# Ranking nanobody variants against OsmC

The target was osmotically inducible protein OsmC from Pseudonocardiaceae.

Target sequence: MGAISDGRRGRGADPPHPIDEREAVRVPAGLYPCPVGEPNVWSVARLPAPESEAADLSVNGLELSCAVPDDAGSEPAGATPFGLLAASLSSCTAMSVRTFLVRWRIDPGAVTVRVGVHQDTPPMLDRQVTVAAEISPDLREQLAGVVDSTPVTVLLRDAMTIRTVLTTGAG

Starting nanobody, numbered sequentially rather than by an antibody scheme: EVQLVESGGGLVQPGRSLTLSCAASGFSISGLEVGWYRQAPGKQRELVAAIFRSSAAYADSVKGRFTISRDNAKNSIYLQMNSLRPEDTALYYCAAVDFAKGRDYWGQGTQVTVSS

Backbone model:
């Protein structure tokens, strides 16, 4: 999953992995490697029996459960489809924020991203980004740009409005 | 061929100025984050300056002395380094980052040595 950076462990142990000529010609292995003619991420959902109330999911080998929300307002027994959509945006945002801060050698502290899905008209996503670290105004402006430019944000914003509130220094 | 090539490094006296240049070829820097990193001997590489969208940001150690700029029409990135100090001695790398595609580009570096 890499954030938009290289997914390396440990700040500053190695330089950000440069996209060499090999990687610049091909999608890097970091965020979305894409072999020619095939997707780089697979998700499979199975309903194993007609009475199943949750799908068994596999996402590149990670096993999850996904349930349909109950009309009676009960909490579902697992993630829901729109919950997984929200999770994709919230997790991508959080990782990108952490990666940005580590690149500037700032201890990020806690990074919390909440995403709500609104299916009304127009459909939209509310995103609240809370960063414990205090950062300079210049870096905060750059960070806001990074949040707007994350891979999942770019894919979703042509289909949905994403409203973002960014709060820093909340530690 | 996709590459970033730095130039303008050299030996300079403390207090003097130096301009680094970085030319991109094989891709456009327009819309990307562009930045300069440096690595001193025995130290970790650090991001010293970056531009993304309309904002420039600097590491505290260089703020007020270094200025990053970009010329999208010339596909080039610059670092004006004023009031140089011996601790600015390092190998300087230019980089460009496409956050939307998760792709970055790096140069091979240009040496800056500040010594009296």
């Amino acid at each position: 999953m890499g954030a938009i950076s290289d997914g390396r462990r440990g700040r500053g142990a190695d330089p950000p992995h440069p996209i060499d000529e090999r990687e610049a010609v091909r999608v890097p292995a970091g965020l979305y490697p894409c072999p020619v003619g095939e997707p780089n991420v697979w998700s499979v959902a199975r309903l194993p029996a007609p009475e199943s109330e949750a799908a068994d999911l596999s996402v590149n080998g990670l096993e999850l459960s996904c349930a349909v929300p109950d009309d009676a307002g009960s909490e579902p027994a697992g993630a829901t489809p729109f919950g997984l959509l929200a999770a994709s945006l919230s997790s991508c945002t959080a990782m990108s924020v952490r990666t940005f801060l580590v690149r500037w050698r700032i201890d990020p502290g806690a990074v919390t991203v909440r995403v709500g899905v609104h299916q009304d008209t127009p459909p939209m996503l509310d995103r609240q980004v809370t960063v414990a670290a205090e950062i300079s105004p210049d870096l905060r402006e750059q960070l806001a740009g990074v949040v707007d430019s994350t891979p999942v944000t770019v894919l979703l914003r042509d289909a949905m409005t994403i409203r973002t509130v960014l709060t820093t220094g909340a530690g | 061929e996709v590459q970033l090539v730095e130039s303008g490094g050299g030996l300079v006296q403390p207090g003097r100025s130096l301009t680094l240049s970085c030319a991109a070829s094989g891709f456009s820097i327009s819309g990307l984050e562009v930045g300069w990193y440096r690595q001193a001997p025995g130290k970790q590489r650090e991001l010293v300056a970056a531009i993304f969208r309309s904002s420039a940001a600097y590491a505290d150690s260089v703020k007020g002395r270094f200025t990053i700029s970009r010329d999208n029409a010339k596909n080039s990135i610059y670092l004006q380094m004023n009031s140089l100090r011996p601790e600015d001695t390092a190998l300087y790398y230019c980089a460009a980052v496409d956050f939307a595609k998760g792709r970055d580009y790096w140069g091979q570096g240009t040496q800056v040595t500040v010594s009296s």

Every structure and binding outcome described here was computed, not measured in an experiment.

## A56Y + R103T

In the starting nanobody, Ala56 of CDR2 only grazed target Asp138 and Gln142, and Arg103 of CDR3 had no consistent partner on OsmC. Replacing them with tyrosine and threonine gave a large predicted loss.

The variant could not be placed reliably on the target. A bulky ring at position 56 may have crowded the neighboring helix, although the two substitutions cannot be judged separately.

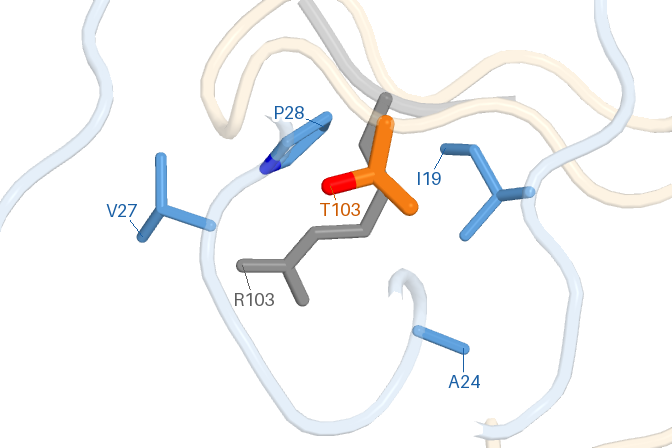
R103T is overlaid on the earlier pose near target Ile19, Val27 and Pro28, with the old side chain gray, the new one orange and target residues blue. Each close-up shows one of several predicted models, with close polar atoms joined by dashes; a bond that most other predictions lack is treated as absent in the text.

## S55K + A56H

Two CDR2 neighbors became lysine and histidine. Ser55 had rested against target Glu141 and hydrogen-bonded through its backbone to Gln142, while the nanobody's Ala56 made only glancing contact. This variant ranked far worse than the start.

No dependable binding geometry emerged. Lysine might seem a good match for the acidic residues nearby, but space could have mattered more than charge.

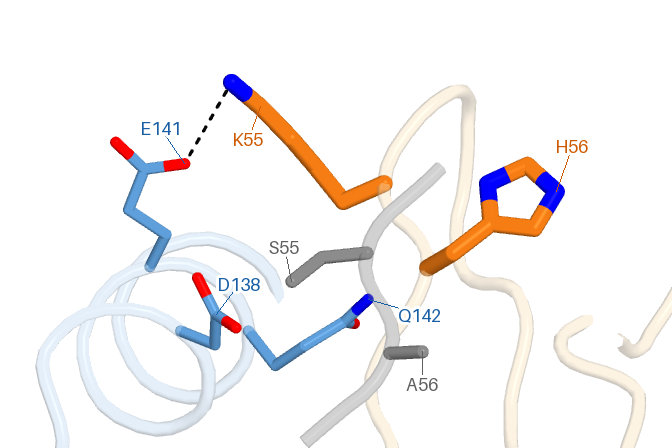
S55K + A56H is shown with target Asp138, Glu141 and Gln142.

## R53L + G102S

Leucine replaced CDR2 Arg53, which lay against target Gly145 and formed a salt bridge with Asp148. Serine replaced CDR3 Gly102, which brushed target Pro28. The pair was computed to be strongly unfavorable relative to the start.

The modelled complex was too uncertain to read. Leucine cannot form a salt bridge, so removing the charge is a plausible cause.

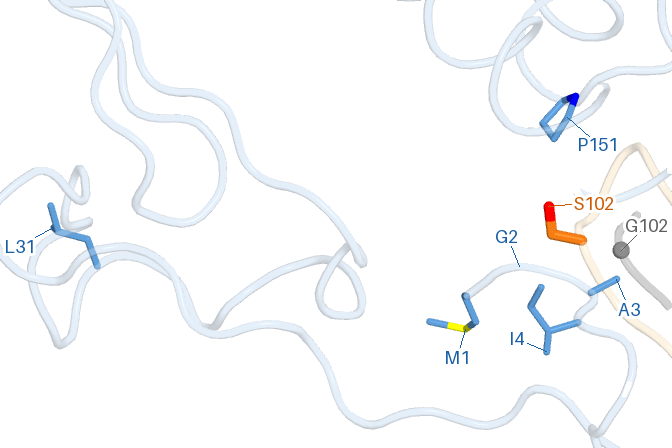
G102S is shown with target residues including Ile4, Leu31 and Pro151.

## A50Q + Y105R

Ala50 in CDR2 sat against target Trp104, its backbone hydrogen-bonded to target Gln142. Tyr105 in CDR3 made no lasting contact. With glutamine and arginine in their places, the nanobody was predicted to bind much worse than the start.

Its position on OsmC was unresolved. Glutamine may have been too long for the space alanine occupied, though the added arginine could also have contributed.

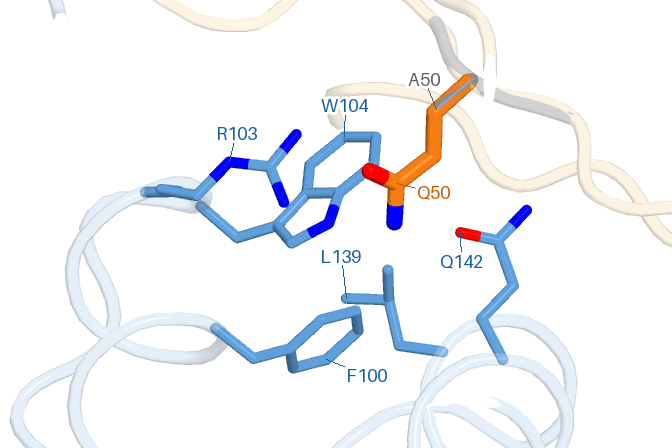
A50Q is overlaid on the earlier pose beside target Trp104, Leu139 and Gln142.

## A100V + R103F

Within CDR3, valine replaced Ala100, which touched target Val154, and phenylalanine replaced the nanobody's unengaged Arg103. The result was a large predicted loss against the start.

There was no trustworthy pose to explain it. Both substitutions increased hydrophobicity, which generally helps only when the added surface has somewhere to fit.

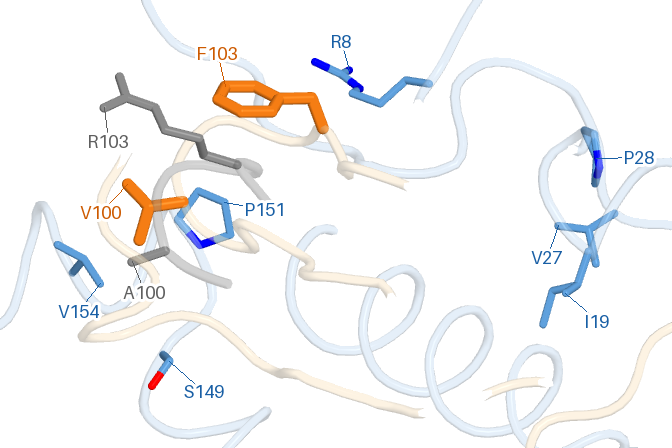
A100V + R103F is shown with target residues including Pro28, Pro151 and Val154.

## S55Y + A57W

This variant put aromatic rings at two CDR2 positions. Ser55 had contacted target Glu141 and Gln142, and Ala57 had nestled among target Trp104, Asp138, Leu139 and Gln142. The change was predicted to be very harmful, leaving the start as the current lead.

No convincing complex was obtained. Since alanine was already closely surrounded, tryptophan probably lacked room.

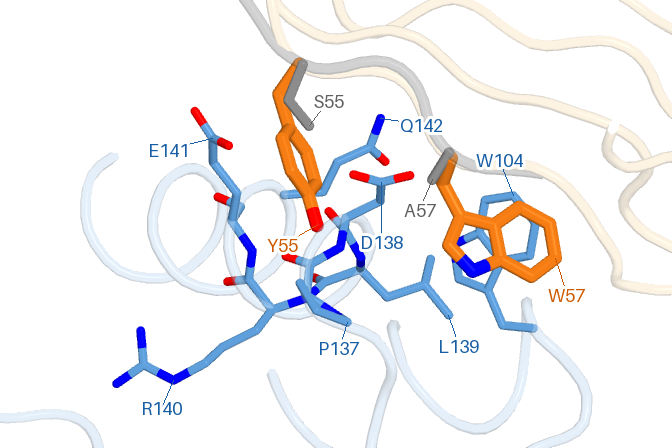
S55Y + A57W is overlaid on the earlier pose near target Trp104 and Pro137 through Gln142.

## A50S + G102R

CDR2 Ala50, next to target Trp104 and Gln142, became serine. CDR3 Gly102, which scarcely reached target Pro28, became arginine. The variant ranked far better than the start and became the current lead, so both substitutions were carried forward.

Ser50 kept the backbone hydrogen bond to target Gln142 and added one from its hydroxyl, while Arg102 lay against target Tyr32 and Pro151. As the pose shifted, nanobody Phe52 met target Gln142, Ser54 hydrogen-bonded to target Glu141, and Phe99 reached target Arg103. Nanobody Ala57 lost touch with target Gln142. The compact hydroxyl and arginine's long reach may both have helped, but neither was tested alone.

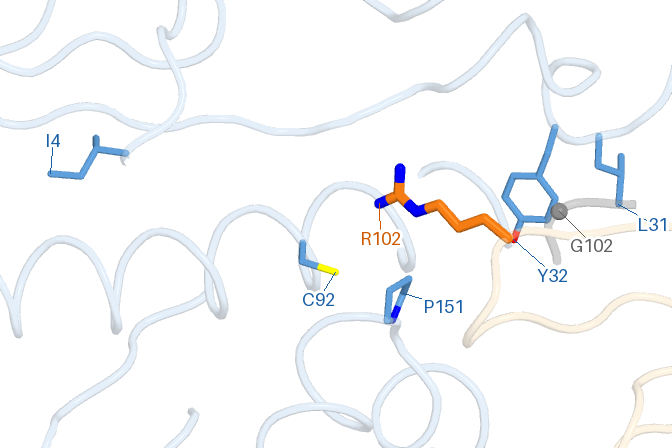
G102R is shown with target residues including Leu31, Tyr32 and Pro151.

## F52Y + R103F

Phe52 in CDR2 covered target Gln142, Gly145 and Val146. It became tyrosine, while the nanobody's Arg103, still without a steady partner, became phenylalanine. Compared with the current lead, this was computed to be highly unfavorable.

Tyr52 kept those contacts and hydrogen-bonded to target Ser149, and Phe103 remained unengaged. However, the pose moved and nanobody Arg53 lost its own hydrogen bond to that serine. The new hydroxyl may simply have displaced an existing partner.

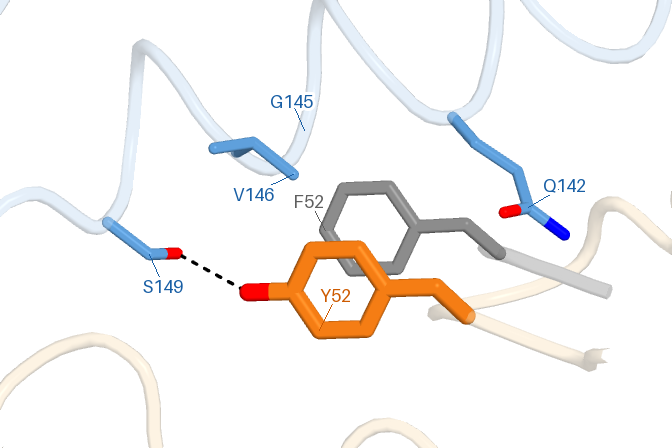
F52Y is shown with target Gln142, Gly145, Val146 and Ser149.

## E33Q + A56T

Glutamine replaced CDR1 Glu33, which formed a salt bridge with target Arg103. Threonine replaced CDR2 Ala56, at the fringe of target Asp138 and Gln142. The variant ranked worse than the current lead.

Gln33 only skimmed target Phe100, Arg103 and Gln142, and Thr56 stayed peripheral. In the shifted pose, target Arg103 left nanobody Phe99, touched Val97 and formed a salt bridge with Asp104 instead. With one ion pair traded for another, the contacts do not clearly explain the loss.

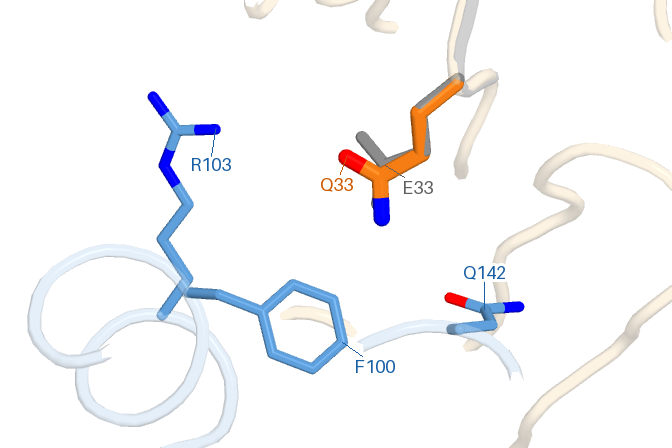
E33Q is shown with target Phe100, Arg103 and Gln142, with the old binder overlaid on the new pose.

## S55R + F99L

In the current lead, CDR2 Ser55 hydrogen-bonded to the backbone of target Asp138 and also contacted Glu141 and Gln142. CDR3 Phe99 leaned on target Arg103 and Val146. Substituting arginine and leucine produced a large predicted loss.

Arg55 lacked the bond to target Asp138, and Leu99 touched target Val146 and Ser149 but not Arg103. Nanobody Phe52 also parted from target Gln142, and Ser54 lost its bond to target Glu141. A loosened CDR2 and a smaller hydrophobic group in CDR3 could each have mattered.

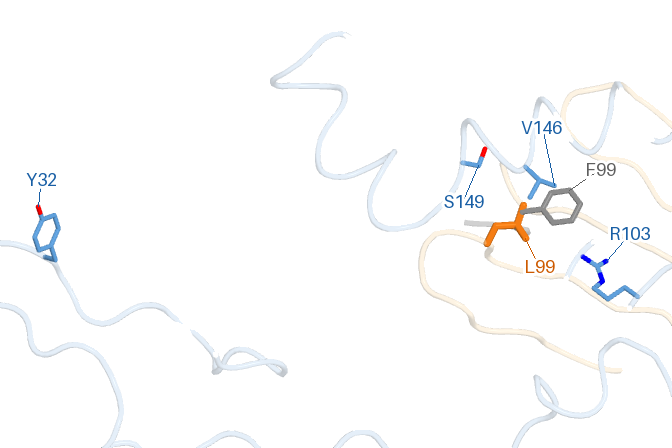
F99L is shown with target Tyr32, Arg103, Val146 and Ser149.

## R53W + S55N

Tryptophan and asparagine replaced Arg53 and Ser55 in CDR2. Although near the like-charged target Arg157, the arginine had a salt bridge to Asp148 and a hydrogen bond to Ser149. The serine had bonded to target Asp138 and Gln142. This variant was predicted to bind far worse than the current lead.

It yielded no reliable pose. Tryptophan's bulk was probably a poor substitute for a flexible, charged side chain.

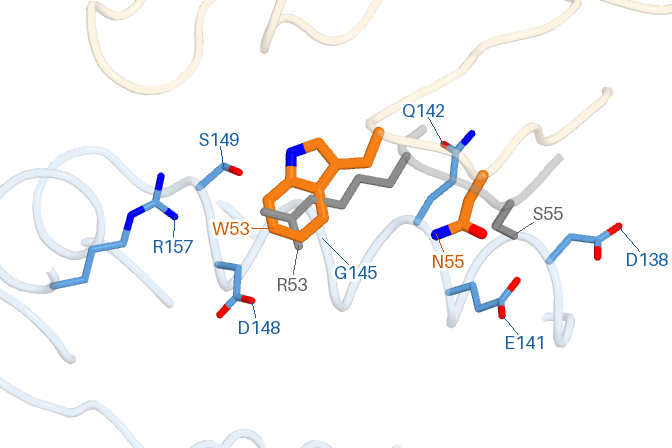
R53W + S55N is shown with target residues including Asp138, Glu141, Asp148 and Ser149.

## A59L + A100N

CDR2 Ala59, in faint contact with target Trp104, became leucine. CDR3 Ala100, which touched target Val154 and shared a backbone-to-backbone hydrogen bond with Ser149, became asparagine. The combination ranked far worse than the current lead.

Leu59 added no firm contact, and Asn100 only brushed target Val154, without the backbone bond. The pose shifted, drawing nanobody Phe99 off target Arg103 and Val146. A larger, polar residue may have kept CDR3 from settling closely.

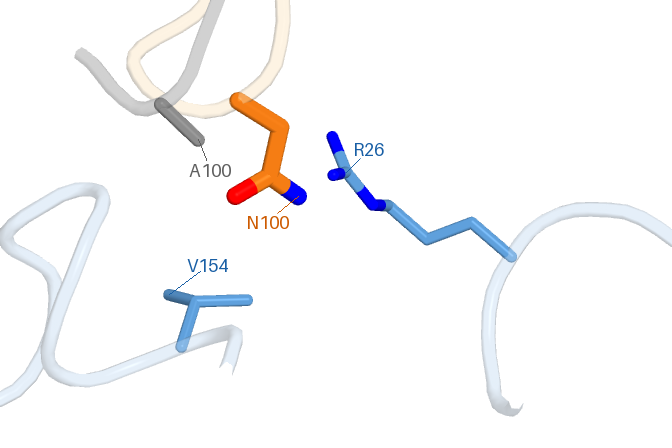
A100N is shown with target Arg26 and Val154, with the old binder overlaid on the new pose.

## F52G + D104E

Glycine replaced CDR2 Phe52, which spanned target Gln142, Gly145 and Val146. Glutamate replaced CDR3 Asp104, which touched target Leu31. Against the current lead, the pair was predicted to be severely harmful.

The resulting pose was too doubtful to assign contacts. Glycine in a target helix leaves a flat patch that suits an aromatic ring, so removing the ring plausibly cost useful packing.

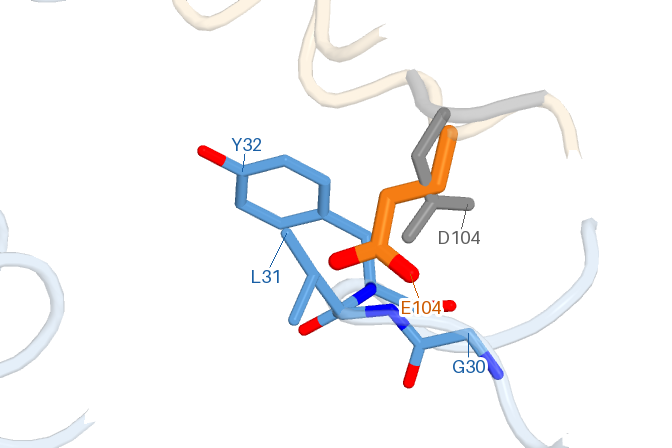
D104E is overlaid on the earlier pose beside target Gly30, Leu31 and Tyr32.

## R53Y + Y58F

In CDR2, Arg53, the partner of target Asp148 and Ser149, became tyrosine. Tyr58, which hardly touched target Trp104, became phenylalanine. A large predicted loss followed relative to the current lead.

No credible pose was found. Leucine, tryptophan and tyrosine at position 53 had all given this result, suggesting that arginine's charge and hydrogen bonding mattered, although each came with another substitution.

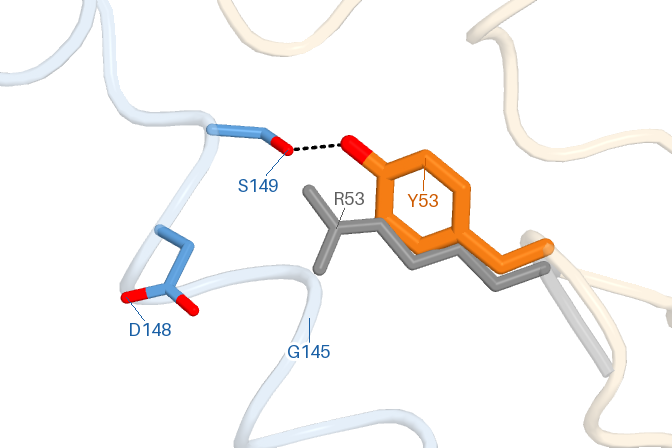
R53Y is shown with target Gly145, Asp148 and Ser149.

## I51T + S55N

CDR2 Ile51, in marginal contact with target Gln142, became threonine. Ser55, whose hydroxyl bonded to the backbone of target Asp138, became asparagine. This was computed to be unfavorable compared with the current lead.

Thr51 remained marginal. Asn55 lay against target Glu141 and Gln142 and kept its backbone hydrogen bond, but the link to Asp138 disappeared, as did the bond from nanobody Ser54 to target Glu141. Giving up those bonds without a replacement may explain the decline.

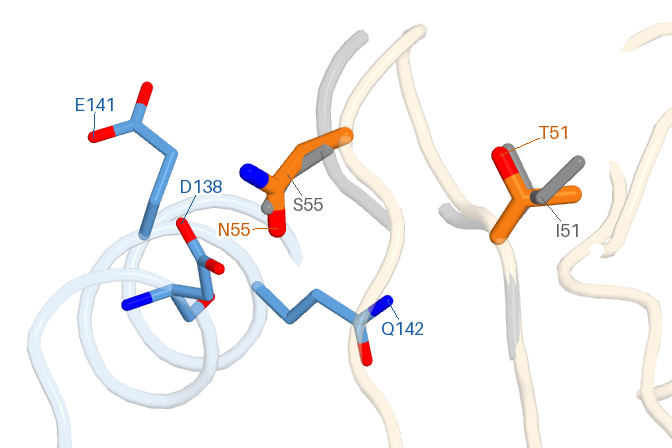
I51T + S55N is shown with target Asp138, Glu141 and Gln142, with the old binder overlaid on the new pose.

## S55T + F99W

Threonine replaced CDR2 Ser55, beside target Asp138, Glu141 and Gln142. Tryptophan replaced CDR3 Phe99, which rested on target Arg103 and Val146. The variant was predicted to bind better and became the current lead.

Thr55 touched the same target residues, exchanging the hydrogen bond to Asp138 for one to Glu141, which nanobody Ser54 released. Trp99 spread across target Ser96, Thr99, Phe100, Val146 and Ser149. The pose shifted, and target Arg103 switched its salt bridge from nanobody Glu33 to Asp104 while gaining contact with Val97. The broader ring and the retained hydroxyl are both plausible contributors, but their effects were not separated.

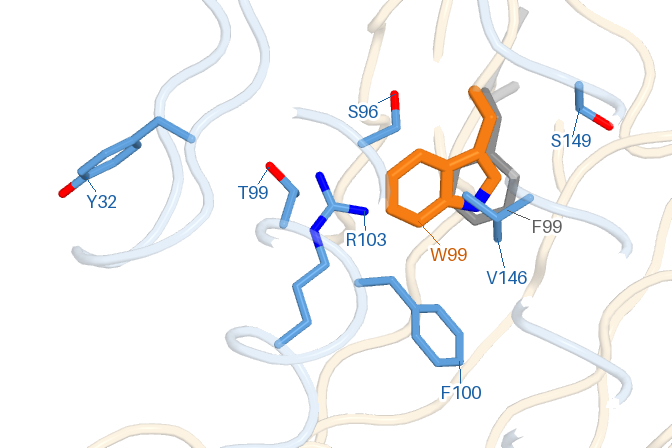
F99W is shown with target residues including Ser96, Thr99, Phe100, Val146 and Ser149.

## A50S + S55T + F99W + G102R

The best design overall carried these four substitutions. It ranked far better than the start, and its interface was predicted with moderate confidence.

Final sequence: EVQLVESGGGLVQPGRSLTLSCAASGFSISGLEVGWYRQAPGKQRELVASIFRSTAAYADSVKGRFTISRDNAKNSIYLQMNSLRPEDTALYYCAAVDWAKRRDYWGQGTQVTVSS

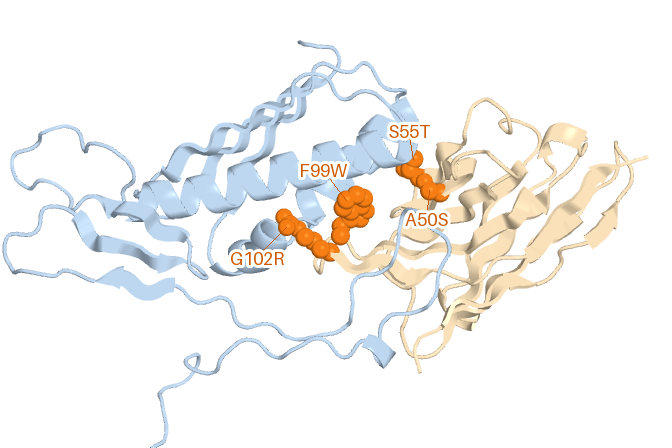
The whole complex is shown with OsmC pale blue, the nanobody pale orange and the side chains of A50S + S55T + F99W + G102R as orange spheres.

## What OsmC wants from a binder

The predictions favor a CDR2 fitted closely along the target helix from Asp138 to Ser149. That means small hydroxyl-bearing residues at nanobody positions 50 and 55 for target Gln142 and Glu141, phenylalanine at 52 over target Gly145, and arginine at 53 for target Asp148 and Ser149. Nanobody Ala57 and framework Leu47 supply nonpolar contact with target Trp104, while the backbones of Gln44 and Arg45 hold target Arg105.

In CDR3, they favor a broad aromatic at 99 bridging the target's helices, alanine at 100 beside target Val154, and a long arginine at 102 reaching target Pro151. Nanobody Val97 and Asp104 give target Arg103 packing and an acidic partner.

Because substitutions came in pairs, these preferences remain inferences. The predictions argue against bulky residues at nanobody positions 50 and 55 through 57, enlarging Ala100, altering the Phe52 ring, or trading Arg53 for an uncharged side chain.